The binder covers a stretch of beta strands and adjoining loops on a CBM2 domain-containing protein from Roseomonas, a surface where aromatic and aliphatic side chains lie among polar and acidic ones.

The target sequence: MSLHVQFRVVSTWSQGFQAEILVTNGGQAPMLRWTLCLTPDWQILEIWNARHDGQATQGQALRLHPERPEPLHPGQSSTIGLIASGSPLIPRIRSCWDDGSPPLLQPSPGCQG

The starting binder, a nanobody: EVQLVESGGGLVQPGRSLTLSCAASGFTVSRDHLGWYRQAPGKQRELVAAIIGRATIYADSVKGRFTISRDNAKNSIYLQMNSLRPEDTALYYCAKGRDRGASFQNLESIDYWGQGTQVTVSS

Computed backbone of the complex, before any changes:
Amino acid sequence: MSLHVQFRVVSTWSQGFQAEILVTNGGQAPMLRWTLCLTPDWQILEIWNARHDGQATQGQALRLHPERPEPLHPGQSSTIGLIASGSPLIPRIRSCWDDGSPPLLQPSPGCQG
Amino acid sequence: EVQLVESGGGLVQPGRSLTLSCAASGFTVSRDHLGWYRQAPGKQRELVAAIIGRATIYADSVKGRFTISRDNAKNSIYLQMNSLRPEDTALYYCAKGRDRGASFQNLESIDYWGQGTQVTVSS
């Protein structure tokens, strides 16, 4: 049971690119919340279908959350889009999710270093 | 209903400037994926410049000479074309992508096209 994350480059030009981050529920239970953590090697100019906290600045940690508070059902995908300047180096992305199981006495983990 | 109306084309000498305008109706330009494309005789339609949010994208052949901009109050986008060359001669189209994720370089991602405005650069 896992959250699958793909980074896909949609198009490129000399000074930047357009990409998608495809988040797929590969498990068998709904995922109520998910968070992606990444430290991009490029500068984000625009991002959509996600909310973010942190600076969208090259080299700094960034957290992405679902734009809407809807569960991600098994086999379902959510697509985050972005425009960035720089070379389209694929970032390392860490993920966390909440599948609706009650945590015993702890909140769902964030994307901690 | 979405409409895109280009204006500002004409005949100009090489090295001169021209500003194209695209008045939009049926949607709000501030949120959408908009661009300028051009088609020279015998060639395929190609991206010139595009805008979404703060991001602007330029074809290599026009970067440094052309500037795309948006005026939200007039619900319009513009293309400022400086240092025009004969190879810039083309029919210029305003275009709106299917959604914010549309690829500017994939013409199948474009939902709406204007009628085009002719730019001719010759001595």
């Amino acid at each position: 049971m896992s959250l699958h994350v793909q980074f896909r480059v949609v198009s490129t030009w000399s000074q930047g690119f357009q990409a998608e981050i495809l988040v797929t529920n590969g498990g068998q239970a709904p995922m109520l919340r998910w968070t992606l953590c990444l430290t991009p090697d490029w500068q984000i100019l625009e991002i959509w279908n996600a909310r973010h906290d942190g600076q969208a600045t090259q080299g700094q940690a960034l957290r992405l959350h679902p734009e809407r508070p809807e569960p991600l059902h098994p086999g379902q995908s959510s697509t985050i889009g972005l425009i960035a300047s720089g070379s389209p180096l694929i970032p390392r992305i860490r993920s966390c999710w909440d599948d609706g199981s009650p945590p015993l006495l702890q909140p769902s983990p964030g994307c901690q270093g | 209903e979405v409409q895109l109306v280009e204006s500002g084309g004409g005949l100009v000498q090489p090295g001169r400037s021209l500003t194209l305008s695209c008045a939009a109706s049926g949607f709000t330009v501030s949120r959408d994926h908009l661009g300028w494309y051009r088609q020279a005789p015998g060639k395929q339609r190609e991206l010139v410049a595009a805008i979404i949010g703060r991001a602007t994208i330029y074809a290599d052949s026009v970067k440094g000479r052309f500037t795309i901009s948006r005026d939200n109050a007039k619900n319009s986008i513009y293309l400022q074309m400086n240092s025009l060359r004969p190879e810039d001669t083309a029919l210029y189209y305003c275009a709106k992508g299917r959604d914010r994720g549309a690829s500017f370089q994939n013409l199948e991602s474009i939902d709406y096209w204007g009628q085009g405005t002719q730019v001719t650069v010759s001595s």

Every structure and binding outcome here is a computed prediction, not a measurement. Residues are numbered sequentially along each chain, without an antibody numbering scheme.

Of the nanobody's three binding loops, CDR2 and CDR3 make most of the starting contacts. CDR2 rests against target Trp13, Leu45, Trp48 and Ile83 and forms a salt bridge with target Glu46. CDR3 reaches target Thr12, Gln18 and Trp48, while the framework meets target Ser14 and Gln15.

## Trial 1: Positions 100, 103 and 104

Is this binder improved by Arg100Glu, Ser103Ala and Phe104Leu? It appears not; predicted binding worsens. In the starting CDR3, Arg100 lies against target Trp48, while Ser103 and Phe104 only graze the surface. Glutamate may suit that electron-rich ring less than arginine does, but the variant cannot be placed reliably enough to tell. The starting sequence remains the working design.

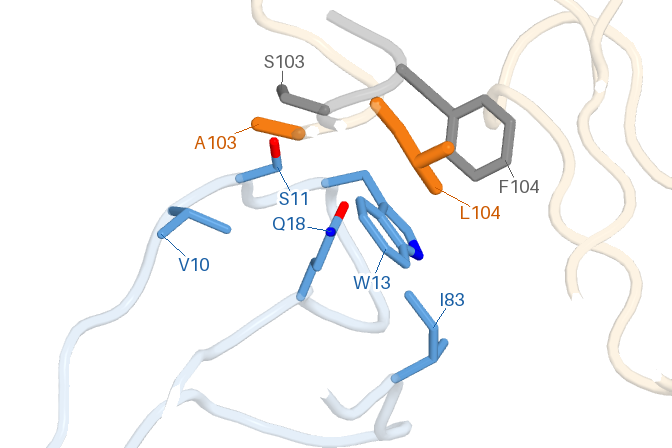
Phe104Leu and Ser103Ala near target Val10, Ser11, Trp13 and Gln18, with old side chains gray, new ones orange and target residues blue. Only one of the repeated predictions is pictured each time, with dashes for its possible hydrogen bonds; the discussion ignores those that don't recur across predictions.

## Trial 2: Positions 33, 101 and 109

Do His33Tyr, Gly101Trp and Ser109Asn strengthen binding? Yes, they are predicted to. Gly101 in CDR3 offers only a backbone hydrogen bond to target Gln18, whereas tryptophan spreads across target Glu20, Trp48, Thr79, Ile80 and Gly81.

Neither Tyr33 nor Asn109 holds a lasting contact, so the broad new ring is a plausible explanation, though it is not tested alone. All three edits enter the working design.

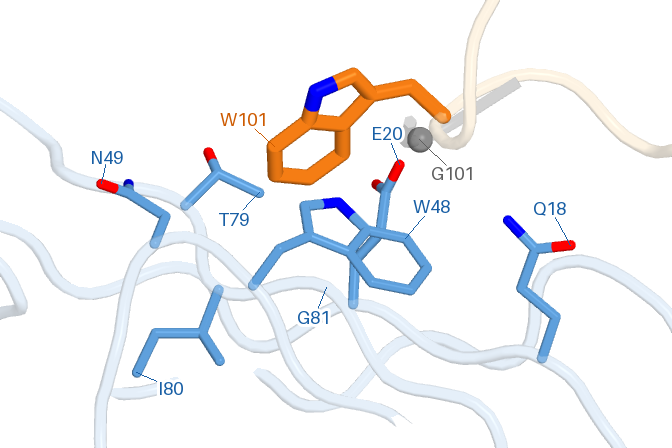
Gly101Trp among target Glu20, Trp48, Thr79, Ile80 and Gly81.

## Trial 3: Positions 52, 101 and 104

Are Ile52Leu, Trp101Ser and Phe104Pro gain-of-affinity edits? No, predicted affinity falls sharply. In the working design, Ile52 meets target Ile83 and Phe104 meets target Trp13. The variant has no dependable bound structure, but serine is probably too small to replace Trp101, and proline may bend CDR3.

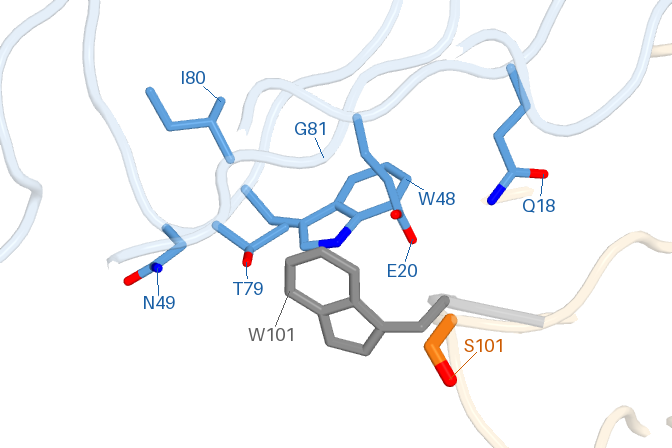
Trp101Ser laid onto the earlier design's pose, near target Glu20, Trp48 and Thr79.

## Trial 4: Positions 52, 100 and 105

If built, would a variant with Ile52Leu, Arg100Pro and Gln105Phe beat the working design? Probably not; it is expected to fall far short. The edits put at risk Ile52's contact with target Ile83, Arg100's with target Gln18 and Trp48, and Gln105's hydrogen bond to target Ser11. The new pose is too uncertain to show which survive.

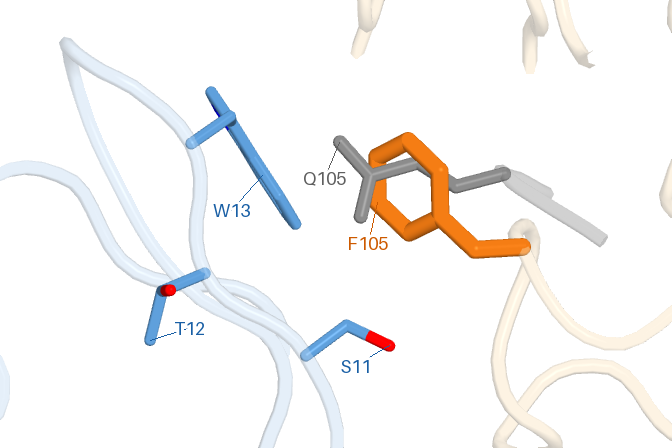
Gln105Phe beside target Ser11, Thr12 and Trp13.

## Trial 5: Positions 52, 100 and 101

Do Ile52Met, Arg100Phe and Trp101Val improve or worsen binding? They worsen it greatly in the prediction, and no clear binding orientation emerges. All three original residues touch the target. Valine keeps position 101 hydrophobic, but probably cannot span target Glu20, Trp48 and Thr79 as a flat double ring does.

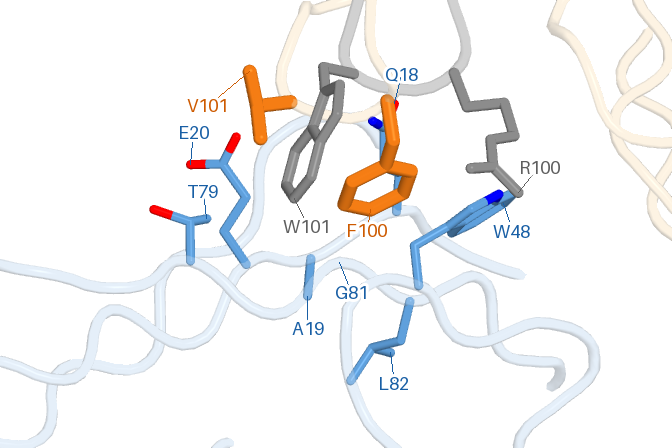
Trp101Val and Arg100Phe near target Gln18, Glu20, Trp48 and Thr79.

## Trial 6: Positions 53, 103 and 104

Is the binder improved by Gly53Thr, Ser103Arg and Phe104Gln? It appears not; modelled binding is much worse. Gly53 skims target Glu46 and Ser103 skims target Ser11 and Gln18, so these replacements may fit awkwardly. Glutamine also removes the ring resting on target Trp13. Without a trustworthy pose, both explanations stay tentative.

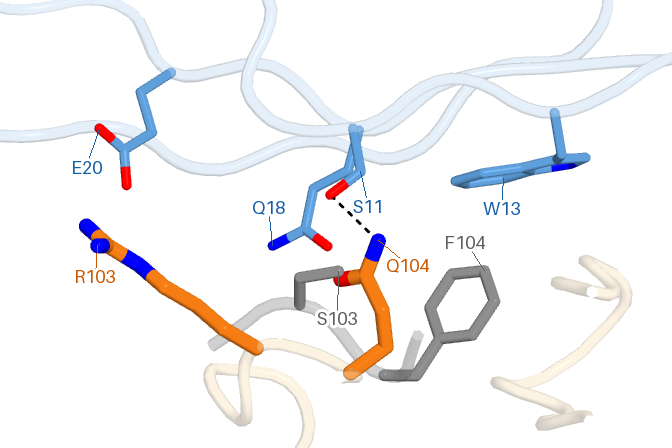
Ser103Arg and Phe104Gln near target Ser11, Trp13, Gln18 and Glu20.

## Trial 7: Positions 54, 100 and 102

Do Arg54Gln, Arg100Gln and Ala102Ile strengthen binding? No, predicted binding gets far weaker. Neutral glutamine cannot reproduce Arg54's salt bridge to target Glu46, and may cover target Trp48 less well than Arg100. Ala102 hardly meets the target. The variant's placement is uncertain, leaving the cause open.

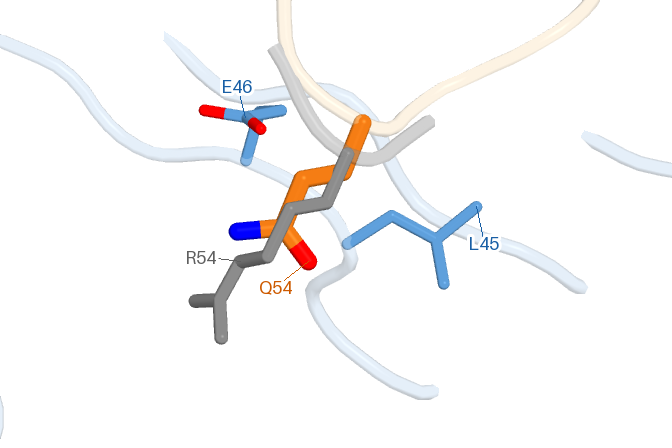
Arg54Gln beside target Leu45 and Glu46.

## Trial 8: Position 102

Is Ala102Leu a gain-of-affinity edit? Yes, predicted affinity improves. The contacts do not explain why: both residues merely brush target Gln18, and the binder loses Arg54's salt bridge to target Glu46 and Gln105's hydrogen bond to target Ser11. Leucine may favor a useful CDR3 shape. It joins the working design.

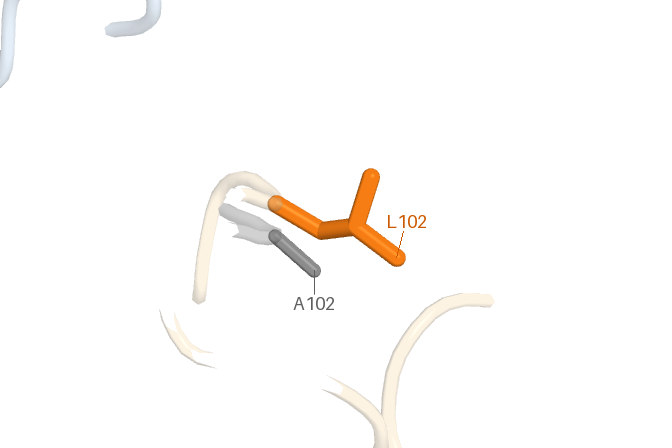
Ala102Leu, with no target residue close enough to draw.

## Trial 9: Positions 100, 102 and 105

Would a variant with Arg100Pro, Leu102Gly and Gln105Phe beat the working design? Probably not; its computed binding falls short. Pro100 keeps arginine's contacts, and Gly102 gains a backbone hydrogen bond to target Gln18. Phe105 trades a hydrogen bond to the target's Thr12 backbone for packing against target Ser11 and Trp13.

However, binder Trp101 loses touch with target Glu20. That shift, or giving up leucine for flexible glycine, may outweigh the additions.

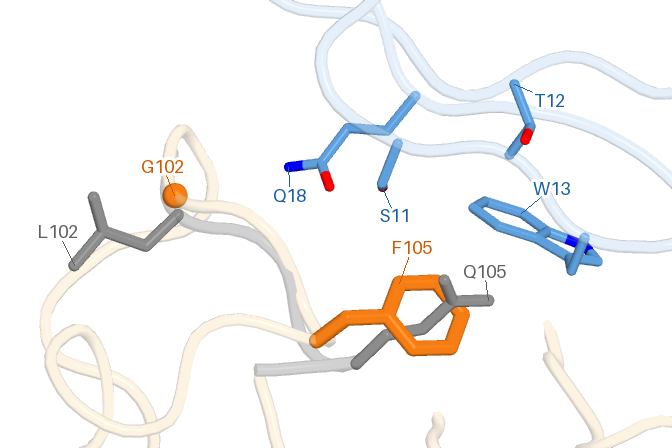
Gln105Phe and Leu102Gly near target Ser11, Thr12, Trp13 and Gln18.

## Trial 10: Positions 52, 53 and 100

Do Ile52His, Gly53Lys and Arg100Tyr help or hurt binding? They are predicted to hurt it badly. Lysine near target Glu46 looks attractive on paper, but no convincing complex results. Polar histidine may suit target Ile83 poorly, and CDR2 may need glycine's backbone freedom. Whether Tyr100 still reaches target Trp48 is unknown.

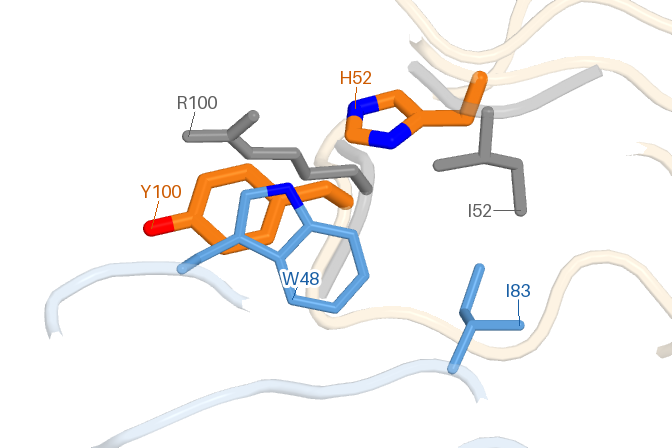
Arg100Tyr and Ile52His beside target Trp48 and Ile83.

## Trial 11: Positions 57, 100 and 102

Is the binder improved by Ile57Leu, Arg100Lys and Leu102Tyr? It appears not; predicted binding drops steeply. Ile57 in CDR2 lies against target Trp13 and Arg100 against target Trp48, and even conservative swaps could disturb those fits. Tyrosine also displaces the helpful Leu102. With the pose unresolved, these effects cannot be separated.

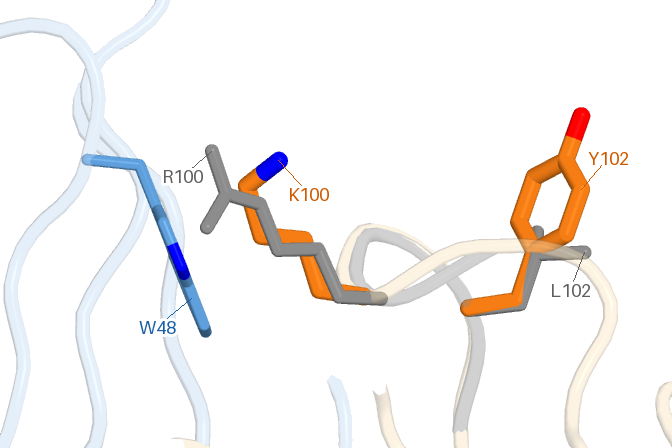
Arg100Lys and Leu102Tyr, shown with target Trp48.

## Trial 12: Positions 52, 97 and 99

Do Ile52Leu, Gly97Val and Asp99Ser strengthen binding? Yes, modelled binding is stronger. Leu52 keeps isoleucine's contact with target Ile83 and adds target Trp48. Tyr33 in CDR1 now hydrogen-bonds to target Gln18 and leans on target Ile83. In exchange, binder Arg31 loses a salt bridge to target Glu46, and Trp101 a backbone hydrogen bond to target Gln18.

Positions 97 and 99 stay off the interface but may reshape CDR3. Ile52Leu also appears in trials 3 and 4, so the accompanying changes seem to matter. All three edits carry forward.

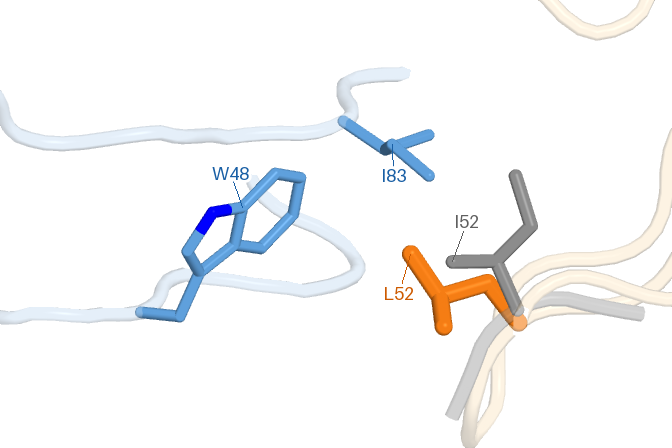
Ile52Leu beside target Trp48 and Ile83.

## Trial 13: Positions 32, 34 and 111

Do Asp32Ser, Leu34Met and Asp111Glu bring a gain in affinity? Yes, computed affinity improves. None of these positions, two in CDR1 and one in CDR3, consistently touches the target before or after, so the contacts offer no explanation. The working design takes all three.

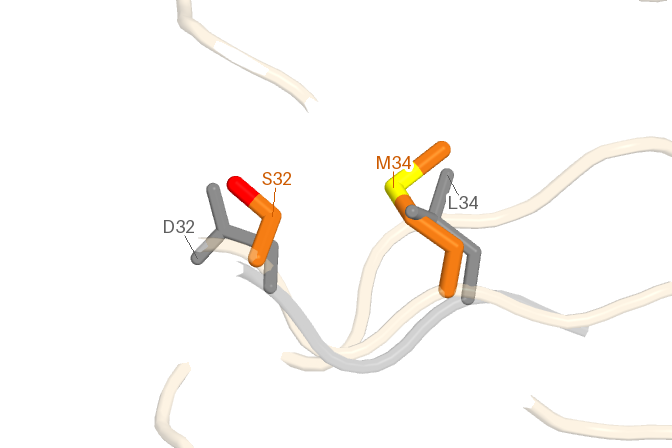
Asp32Ser and Leu34Met, with no target residue near enough to show.

## Trial 14: Positions 100, 101 and 103

If built, would a variant with Arg100Ile, Trp101Phe and Ser103Tyr bind better than the working design? Probably not; it is predicted to trail far behind. Trp101 by now also reaches target Asn49, and phenylalanine's smaller ring may cover too little. The pose is unreliable, though, and the edits beside target Trp48, Val10 and Ser11 could contribute.

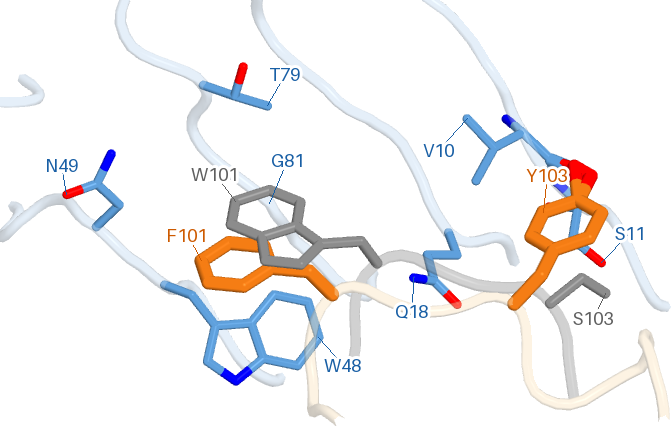
Trp101Phe and Ser103Tyr near target Val10, Ser11, Trp48 and Asn49.

## Trial 15: Position 102

Does Leu102Asn improve or worsen binding? It worsens predicted binding severely. Asn102 gains a backbone hydrogen bond to target Gln18, and Phe104 picks up target Gln18 and Ile83. But Tyr33 loses those same two partners, and Leu52 loses target Trp48. The polar replacement seems to rearrange CDR3 at the other loops' expense.

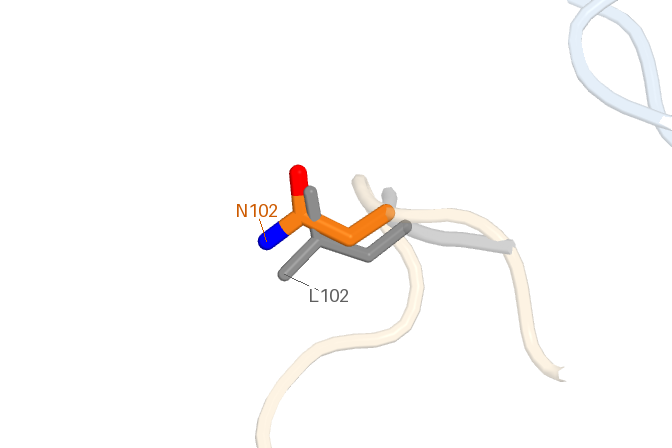
Leu102Asn, with no target residue within drawing distance.

## Trial 16: Positions 52, 103 and 104

Is the binder improved by Leu52Met, Ser103Tyr and Phe104Pro? It appears not; computed binding is far worse. Tyr103 sits more fully against target Val10 and Ser11 than serine does, but Met52 loses target Trp48 and Pro104 leaves target Trp13. Hydrogen bonds to target Thr12 and Gln15 also disappear. Together, these losses probably outweigh the gain.

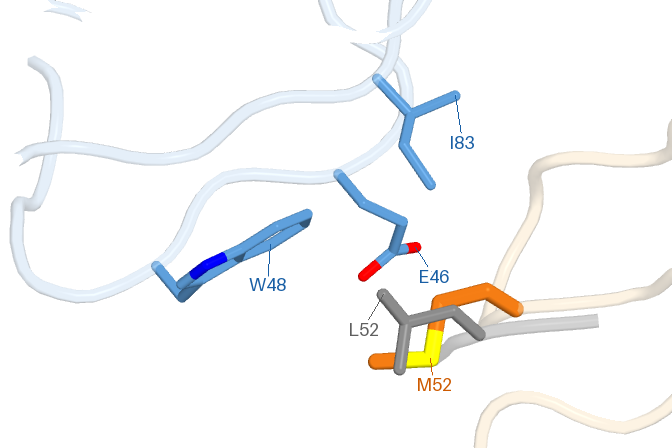
Leu52Met near target Glu46, Trp48 and Ile83.

## Trial 17: Positions 100, 101 and 104

Do Arg100Lys, Trp101Gln and Phe104Met strengthen binding? No, it is expected to be much weaker. The edits remove the binder rings lying against target Trp48 and Trp13, and lysine keeps arginine's charge without its flat end. Poorer packing is a reasonable guess, though no reliable structure confirms it.

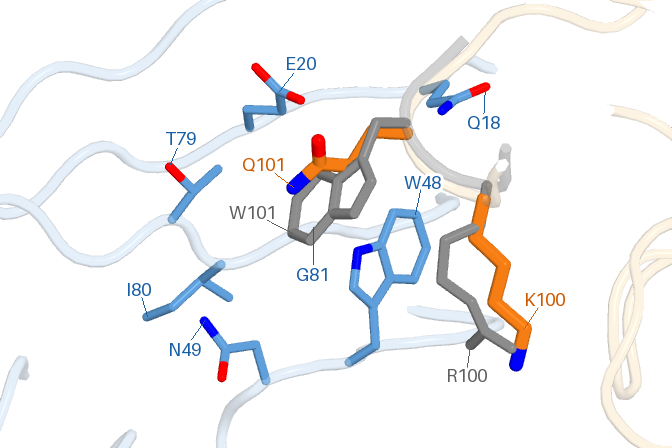
Trp101Gln and Arg100Lys near target Gln18, Glu20, Trp48 and Thr79.

## What this target wants

The best design comes from trial 13 and is predicted to bind far better than the start. It carries Asp32Ser, His33Tyr, Leu34Met, Ile52Leu, Gly97Val, Asp99Ser, Gly101Trp, Ala102Leu, Ser109Asn and Asp111Glu.

Its sequence: EVQLVESGGGLVQPGRSLTLSCAASGFTVSRSYMGWYRQAPGKQRELVAAILGRATIYADSVKGRFTISRDNAKNSIYLQMNSLRPEDTALYYCAKVRSRWLSFQNLENIEYWGQGTQVTVSS

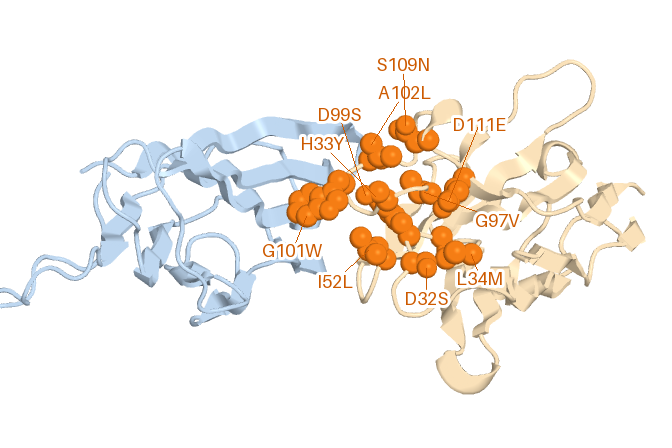
The final complex, with the target pale blue, the binder pale orange and side chains that differ from the start as orange spheres.

The predictions favor aromatic and aliphatic side chains laid across the target's strands. Binder Trp101 covers the patch around target Trp48 and Gly81, with Arg100 alongside. Binder Tyr33, Leu52, Ala55 and Ile57 gather around target Ile83, while Ile57 and Phe104 meet target Trp13. Hydrogen bonds complete the interface: Tyr33 and the Arg100 backbone to target Gln18, the Arg54 backbone to target Glu46, Asp60 to target Ser14 and Gln15, and Gln105 to target Thr12.

At binder position 102, the only one edited alone, the predictions prefer leucine to alanine and strongly to asparagine, despite little direct contact. They disfavor every combination that shrinks Trp101 or replaces Gly53, Arg100 or Phe104, although the blame there is shared among edits. They also argue against adding a hydrogen bond or a local contact at the cost of packing against the target's tryptophans.